Editing a nanobody against thymidylate kinase

The target is thymidylate kinase from Chloroflexota, possibly a single domain of it: MNKPASFFITFEGLDGCGKTLQSKRLHEYLKSADRKVLLLHEPGSTPLGEEISRLVKWHNTTDLSPITELFLFNASRAQLVQDTIKPALAEGSIVIVDRFTDSTLVYQGYGRGLDLELIRQVNDIALQGCQADLSILLDIPLEVANLRRKKTSDRFESEKSAFHRKLRAGYLELAENEPERWMVIDGTLEVDIITSIITEKVTLLLETTEE

The starting nanobody, numbered sequentially rather than by an antibody scheme: QVQLQESGGGLVAAGGSLRLSCAASGNTEVIALTGWYRQAPGKERELVASIDMFGLTAYADSVKGRFTISRDNAKNTVYLAMASLKPEDTAVYYCAAAEELIGYGPLSDPDYYDYWGQGTQVTVSS

Every structure and binding outcome here is a model's prediction, not a measurement.

What does Ile31→Thr + Tyr59→Gly + Asp111→Pro do to the starting nanobody? Ile31 in CDR1 grazes target Lys24, Tyr59 in CDR2 grazes target Trp58, and Asp111 in CDR3 lies near target Arg149, Lys150, Thr152 and Lys160.

Prediction: This candidate is far less likely to bind, by the model, which cannot place it reliably. Glycine and proline may disturb the loops, but no single edit can be blamed. The starting design remains the current lead.

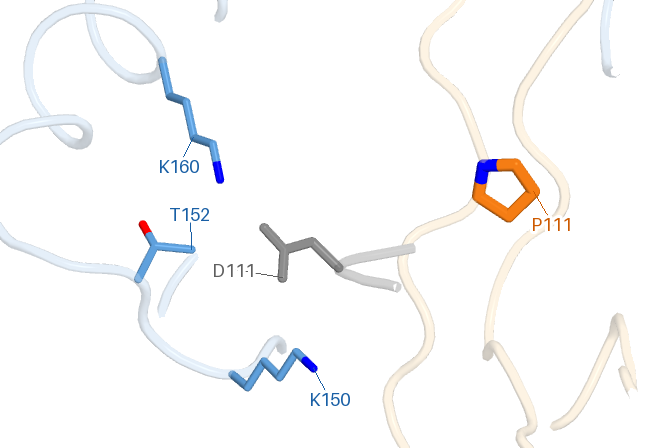
Asp111→Pro, overlaid on the earlier pose near target Lys150, Thr152 and Lys160, with the old side chain gray, the new one orange and target residues blue. Throughout, dashed lines are the polar contacts of just the one model drawn; a bond that most other predictions lack is treated as absent in the text.

How does Pro106→Arg + Asp111→Ser + Tyr113→Phe fare in CDR3? Pro106 brushes target Lys57 and Asn60, Asp111 skirts the basic patch around target Arg149, and Tyr113 has no consistent partner.

Prediction: The edits are predicted to be tolerated, without benefit, and are not kept. Arg106 and Ser111 make only glancing contacts and Phe113 none that last, which may explain it, although binder Tyr104 now meets target Gln108.

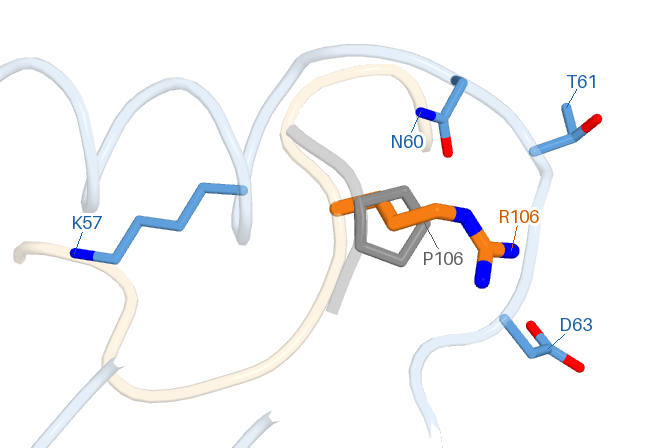
Pro106→Arg beside target Lys57, Asn60 and Asp63.

What about Asp114→Glu? This CDR3 aspartate only just reaches target Arg148 and Arg149.

Prediction: Predicted affinity holds level, and the current lead stands. The longer acid touches both arginines just as lightly and forms no salt bridge.

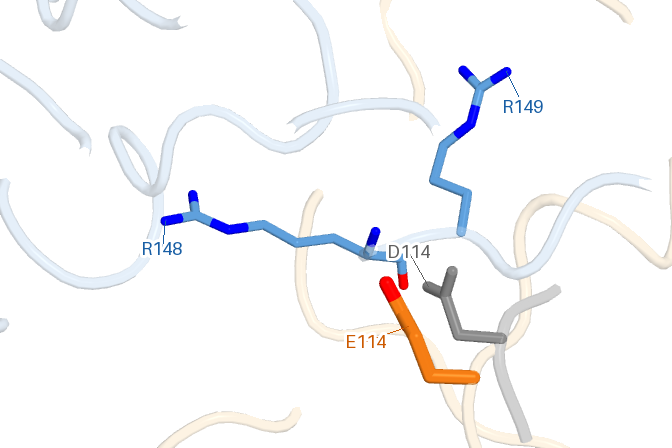
Asp114→Glu near target Arg148 and Arg149.

What follows from Asp52→Tyr + Tyr104→Gly? Asp52 in CDR2 grazes target His41, while Tyr104 in CDR3 lightly touches target Glu69, Gln108 and Arg112.

Prediction: Predicted affinity falls steeply, no dependable pose emerges, and the edits are dropped. Trading a ring for glycine could leave CDR3 too flexible, though this pair does not isolate that effect.

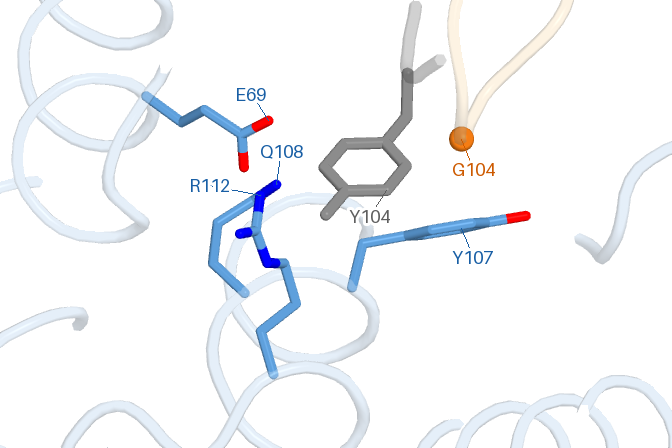
Tyr104→Gly among target Glu69, Tyr107, Gln108 and Arg112.

Does Gly105→Ser matter? The CDR3 glycine makes faint contact with target Lys57.

Prediction: Predicted affinity is about the same, so glycine stays. Serine only skims target Asp15 and Lys57, and a new salt bridge from binder Asp111 to target Lys160 brings no evident gain.

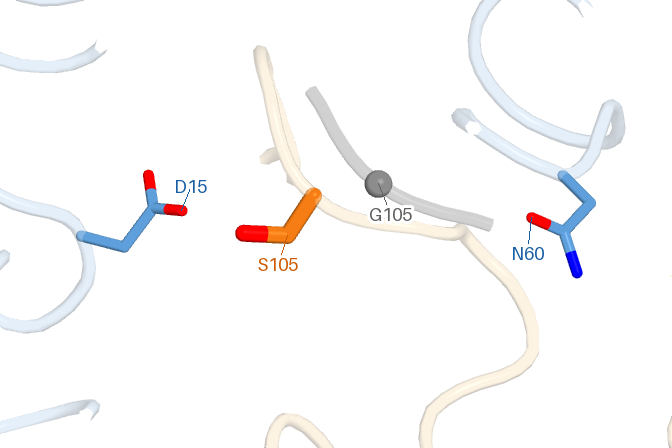
Gly105→Ser with target Asp15 and Asn60.

What happens with Phe54→Met + Tyr112→Gln? Phe54 in CDR2 rests on a target strand at Leu39, Leu40 and His41, and Tyr112 in CDR3 brushes target Arg149.

Prediction: The pair is predicted to diminish binding greatly and is discarded. Met54 loses target Leu40, binder Met53 loses target Lys24, and Gln112 grazes target Lys151. These small shifts do not readily explain so large a drop.

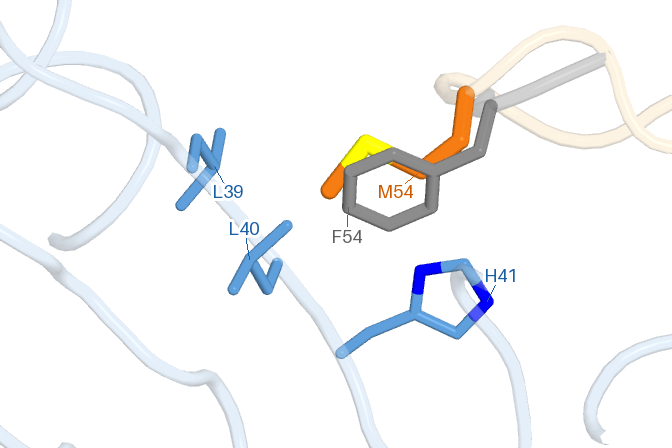
Phe54→Met against target Leu39, Leu40 and His41.

Where does Met53→Phe + Leu56→Trp + Pro106→Tyr take the design? In CDR2, Met53 lies against target Thr20 and Lys24, and Leu56 against target Glu50. Pro106 has its faint contacts with target Lys57 and Asn60.

Prediction: Predicted affinity rises, and this candidate becomes the current lead. Phe53 meets target Lys24 and Leu39, Trp56 covers target Ser45, Thr46, Pro47 and Glu50, and Tyr106 lies along target Lys57, His59 and Asn60. Target Arg54 trades a hydrogen bond with binder Thr57 for a salt bridge with binder Asp61. The three aromatic side chains probably bury more surface, though their separate shares are unknown.

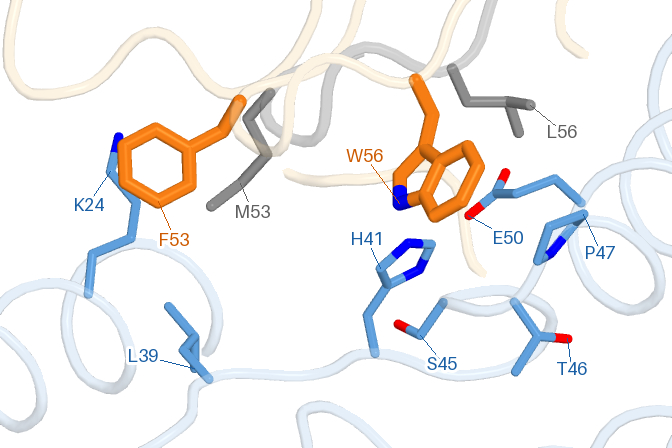
Leu56→Trp + Met53→Phe with target Lys24, Leu39, Pro47 and Glu50.

What comes of Trp56→Leu + Ile102→Pro + Tyr106→Lys? Trp56 and Tyr106 hold the patches just described, and Ile102 in CDR3 has a backbone hydrogen bond to target Lys57.

Prediction: By the model, this candidate is about as likely to bind as the current lead, which stays. Leu56 contacts only target Glu50 and Arg54, Pro102 keeps the backbone bond, and Lys106 bonds to the backbone of target Val56. New hydrogen bonds elsewhere, to target Asp15, Arg54 and Arg149, may offset the lost packing.

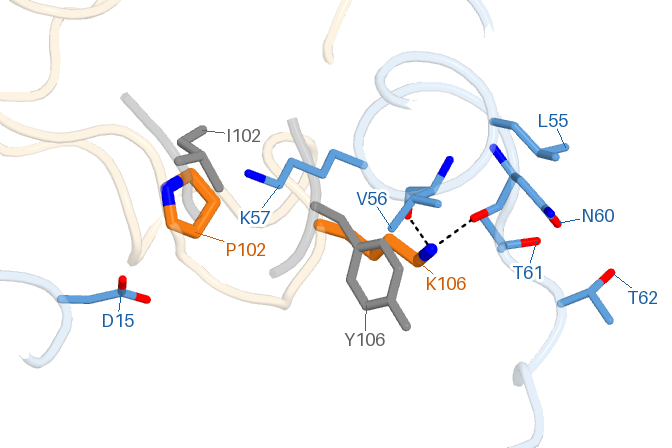
Tyr106→Lys + Ile102→Pro near target Asp15, Val56, Lys57 and Asn60.

How does Gly103→Met + Tyr104→Glu play out in CDR3? Gly103 grazes target Asp15, Lys57 and Arg99. In the current lead, Tyr104 sits against target Phe73, Ser103, Tyr107 and Gln108.

Prediction: The pair is predicted to boost binding and is carried forward. Met103 presses on target Arg99 and Tyr107 and makes backbone hydrogen bonds to target Asp15 and Lys57. Glu104 hydrogen-bonds to target Tyr107 and His164. Together these gains seem to outweigh placing an acid near target Asp15 and losing the salt bridge between binder Glu100 and target Lys19.

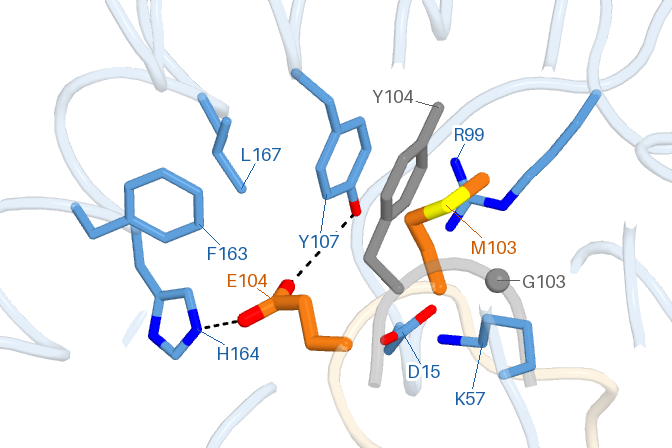
Tyr104→Glu + Gly103→Met among target Asp15, Arg99, Tyr107 and His164.

What is the effect of Phe53→Tyr? The phenyl ring leans on target Lys24 and Leu39.

Prediction: Predicted affinity scarcely moves, and Phe53 stays. Tyrosine has the same partners, so its hydroxyl apparently adds little.

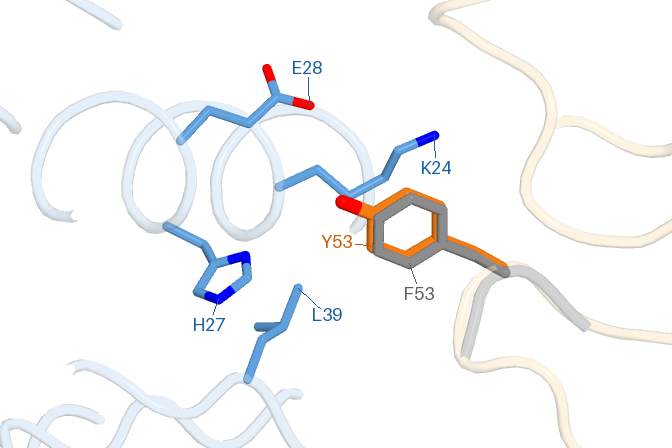
Phe53→Tyr beside target Lys24, His27, Glu28 and Leu39.

And Phe54→Pro + Leu107→Glu? Phe54 covers the target strand from Leu39 to His41. Leu107 in CDR3 touches target Trp58 and pairs backbone to backbone with target Lys57.

Prediction: The edits are predicted to be tolerated but do not displace the current lead. Pro54 merely grazes target His41, while Glu107 keeps the backbone bond, which needs no particular side chain. Binder Phe53 gains target Thr20, perhaps compensating for lost packing.

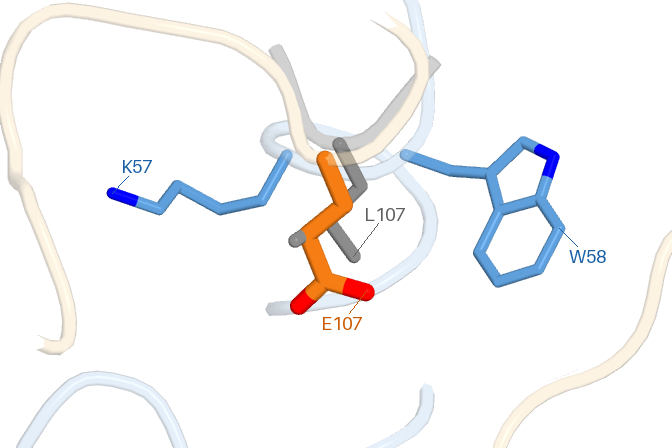
Leu107→Glu with target Lys57 and Trp58.

What does Asp114→His change? The aspartate now sits at the fringe of target Arg148 and Lys150.

Prediction: Predicted affinity is essentially unchanged, so the edit is left behind. His114 bonds to the backbone of target Arg148 and rests on target Lys150. Contacts at this edge may simply be worth little.

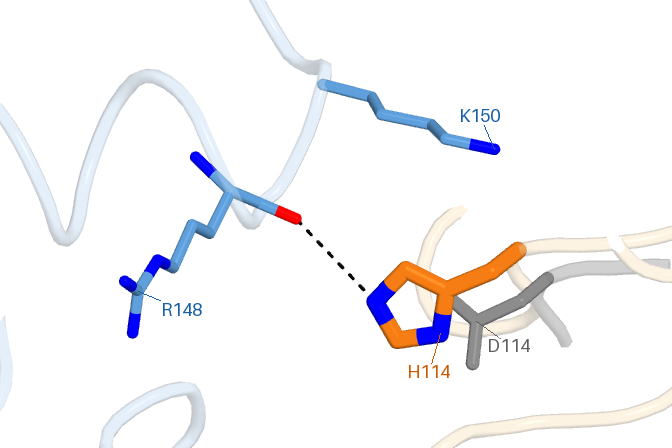
Asp114→His near target Arg148 and Lys150.

How does CDR2 respond to Phe54→His + Ala58→Gly? Phe54 lies on target Leu39, Leu40 and His41, and Ala58 on target Trp58.

Prediction: The candidate is about equally likely to bind, by the model, and is not adopted. His54 keeps all three partners and hydrogen-bonds to target His41, while Gly58 mostly lets go of target Trp58. The effects may cancel, or both may be small.

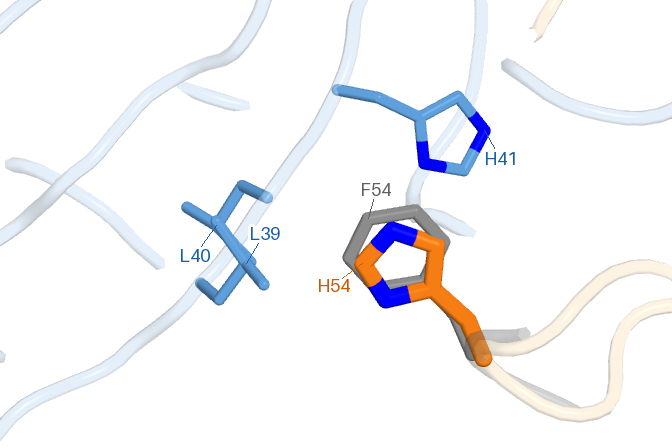
Phe54→His against target Leu39, Leu40 and His41.

What about Phe54→Leu alone? The ring it replaces contacts those same three strand residues.

Prediction: Predicted affinity is higher, making this the current lead. Leu54 retains all three contacts, binder Asp52 gains a hydrogen bond to target His41, and binder Phe53 adds target Thr20 and His41. A compact, branched hydrophobe plausibly lets its neighbours settle closer while still covering the strand.

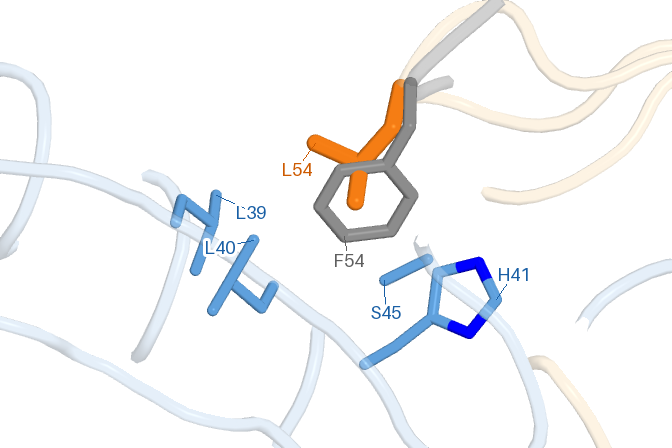
Phe54→Leu with target Leu39, Leu40, His41 and Ser45.

How does Phe53→Tyr do in this setting? Phe53 now touches target Thr20, Lys24, Leu39 and His41.

Prediction: The edit is predicted to be neutral, and phenylalanine remains. Tyr53 keeps those contacts and adds a hydrogen bond to target Asp98, which may only repay the cost of stripping water from both groups.

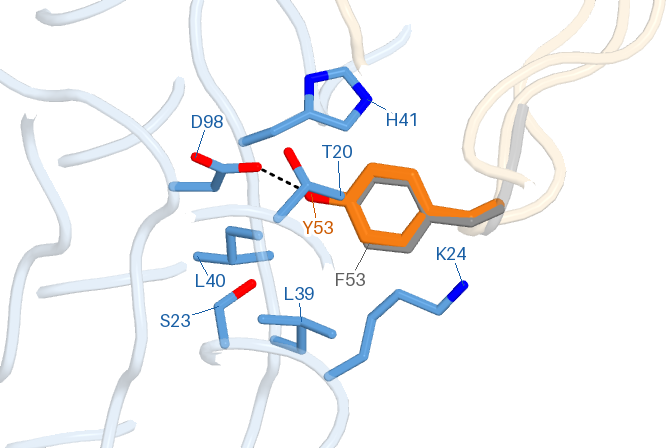
Phe53→Tyr among target Thr20, Lys24, Leu39, His41 and Asp98.

What results from Glu29→Met + Trp56→Tyr + Tyr106→Leu? Glu29 in CDR1 touches target Leu21 and forms a salt bridge with target Arg25. Trp56 covers target Ser45 to Pro47 and Glu50. Tyr106 lies on target Lys57, His59 and Asn60, hydrogen-bonding to the last.

Prediction: Predicted affinity is far lower, and the current lead stands. Met29 packs along the target helix without the salt bridge. Tyr56 bonds to the backbone of target Ser45 but loses target Thr46 and Pro47. Leu106 gives up the bond to target Asn60, and nearby binder Gly105 and Ser108 also lose hydrogen bonds. Any of these losses could contribute.

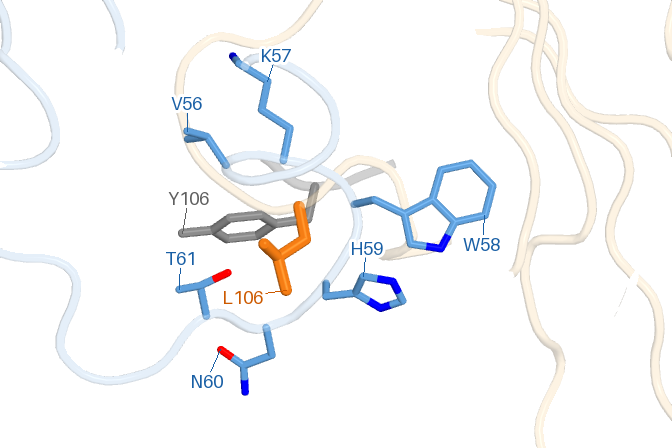
Tyr106→Leu beside target Lys57, Trp58, His59 and Asn60.

How does Asp52→Tyr + Met103→Thr compare? Asp52 hydrogen-bonds to target His41 and sits near the like charge of target Glu50. Met103 contacts target Arg99 and Tyr107, with backbone bonds to target Asp15 and Lys57.

Prediction: Predicted affinity stays level, and neither edit is kept. Tyr52 rests on target His41, while Thr103 preserves the backbone bonds and adds hydrogen bonds to target Asp15 and Arg99, possibly replacing lost packing. Tolerance of Tyr52 hints that Tyr104→Gly drove the earlier drop, though the surrounding design differs.

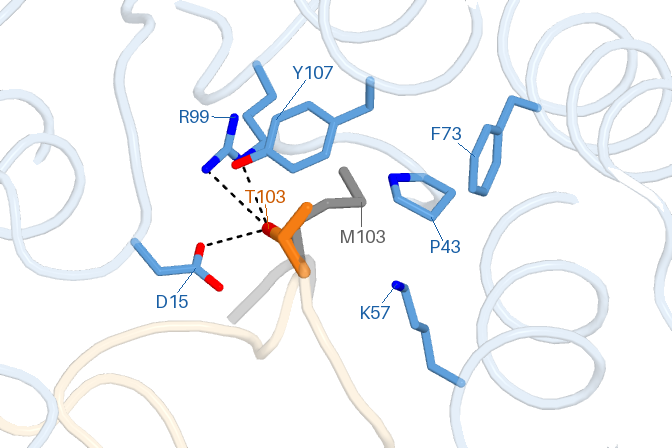
Met103→Thr among target Asp15, Lys57, Arg99 and Tyr107.

What does Trp56→Asn + Met103→Asp + Gly105→Gln do? Trp56 covers the patch around target Pro47, Met103 sits by target Asp15, Arg99 and Tyr107, and Gly105 has a backbone hydrogen bond to target Lys57.

Prediction: The combination is predicted to be severely damaging and is set aside. With no trustworthy pose, the cause is uncertain. Lost aromatic surface, another acid near target Asp15 and strain from replacing glycine are all plausible.

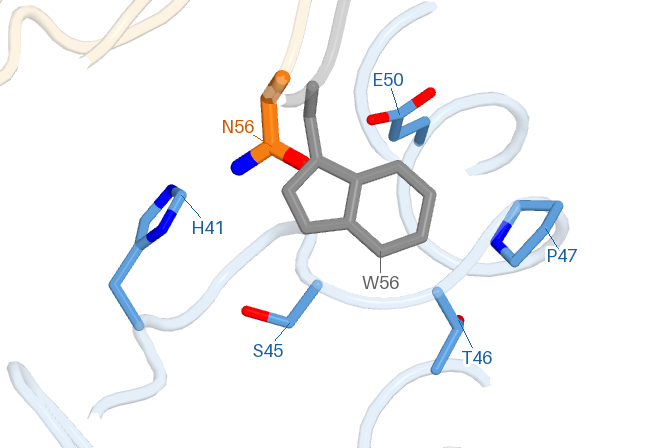
Trp56→Asn near target Ser45, Thr46, Pro47 and Glu50.

The best design overall carries Met53→Phe + Phe54→Leu + Leu56→Trp + Gly103→Met + Tyr104→Glu + Pro106→Tyr. By the model, it is far more likely to bind than the starting nanobody, and its interface is predicted with confidence.

Its sequence: QVQLQESGGGLVAAGGSLRLSCAASGNTEVIALTGWYRQAPGKERELVASIDFLGWTAYADSVKGRFTISRDNAKNTVYLAMASLKPEDTAVYYCAAAEELIMEGYLSDPDYYDYWGQGTQVTVSS

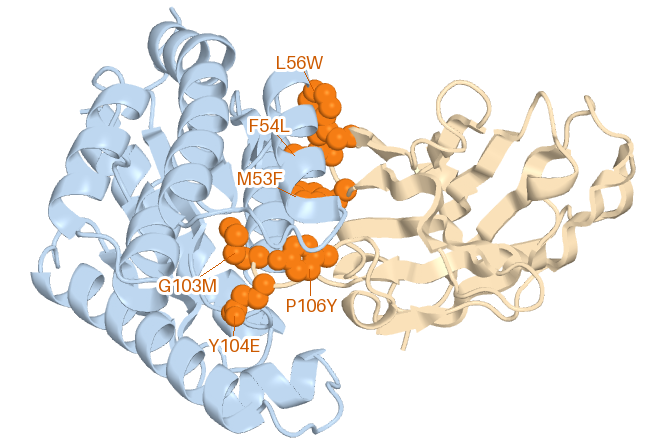
The final complex, with the target pale blue, the binder pale orange and side chains that differ from the start as orange spheres.

What does this target want from a binder? In CDR2, the predictions favor well-fitted hydrophobic side chains: phenylalanine or tyrosine at 53 by target Lys24, leucine at 54 on the target's Leu39 to His41 strand, and tryptophan at 56 over target Pro47. Only Leu54 is predicted to be advantageous as a lone edit. The other gains come in groups, and one candidate does equally well without the rings at 56 and 106.

In CDR3, they favor Met103 with Glu104, combining packing against target Arg99 and Tyr107 with a hydrogen bond to target His164, and Tyr106 along target Lys57 to Asn60. Binder residues 102 to 108 also make a run of backbone hydrogen bonds to target Asp15, Lys57 and Trp58, so loop shape probably matters alongside side-chain chemistry. In CDR1, an acid at 29 facing target Arg25 looks worth keeping.

The predictions give no reward for extra contacts from binder positions 111 and 114. Judging only from combined edits, they caution against glycine at 59 or 104, proline at 111, methionine at 54 with glutamine at 112, and a small polar residue at 56 together with an acid at 103 and glutamine at 105. They also disfavor giving up the salt bridge at 29 while shrinking the side chains at 56 and 106.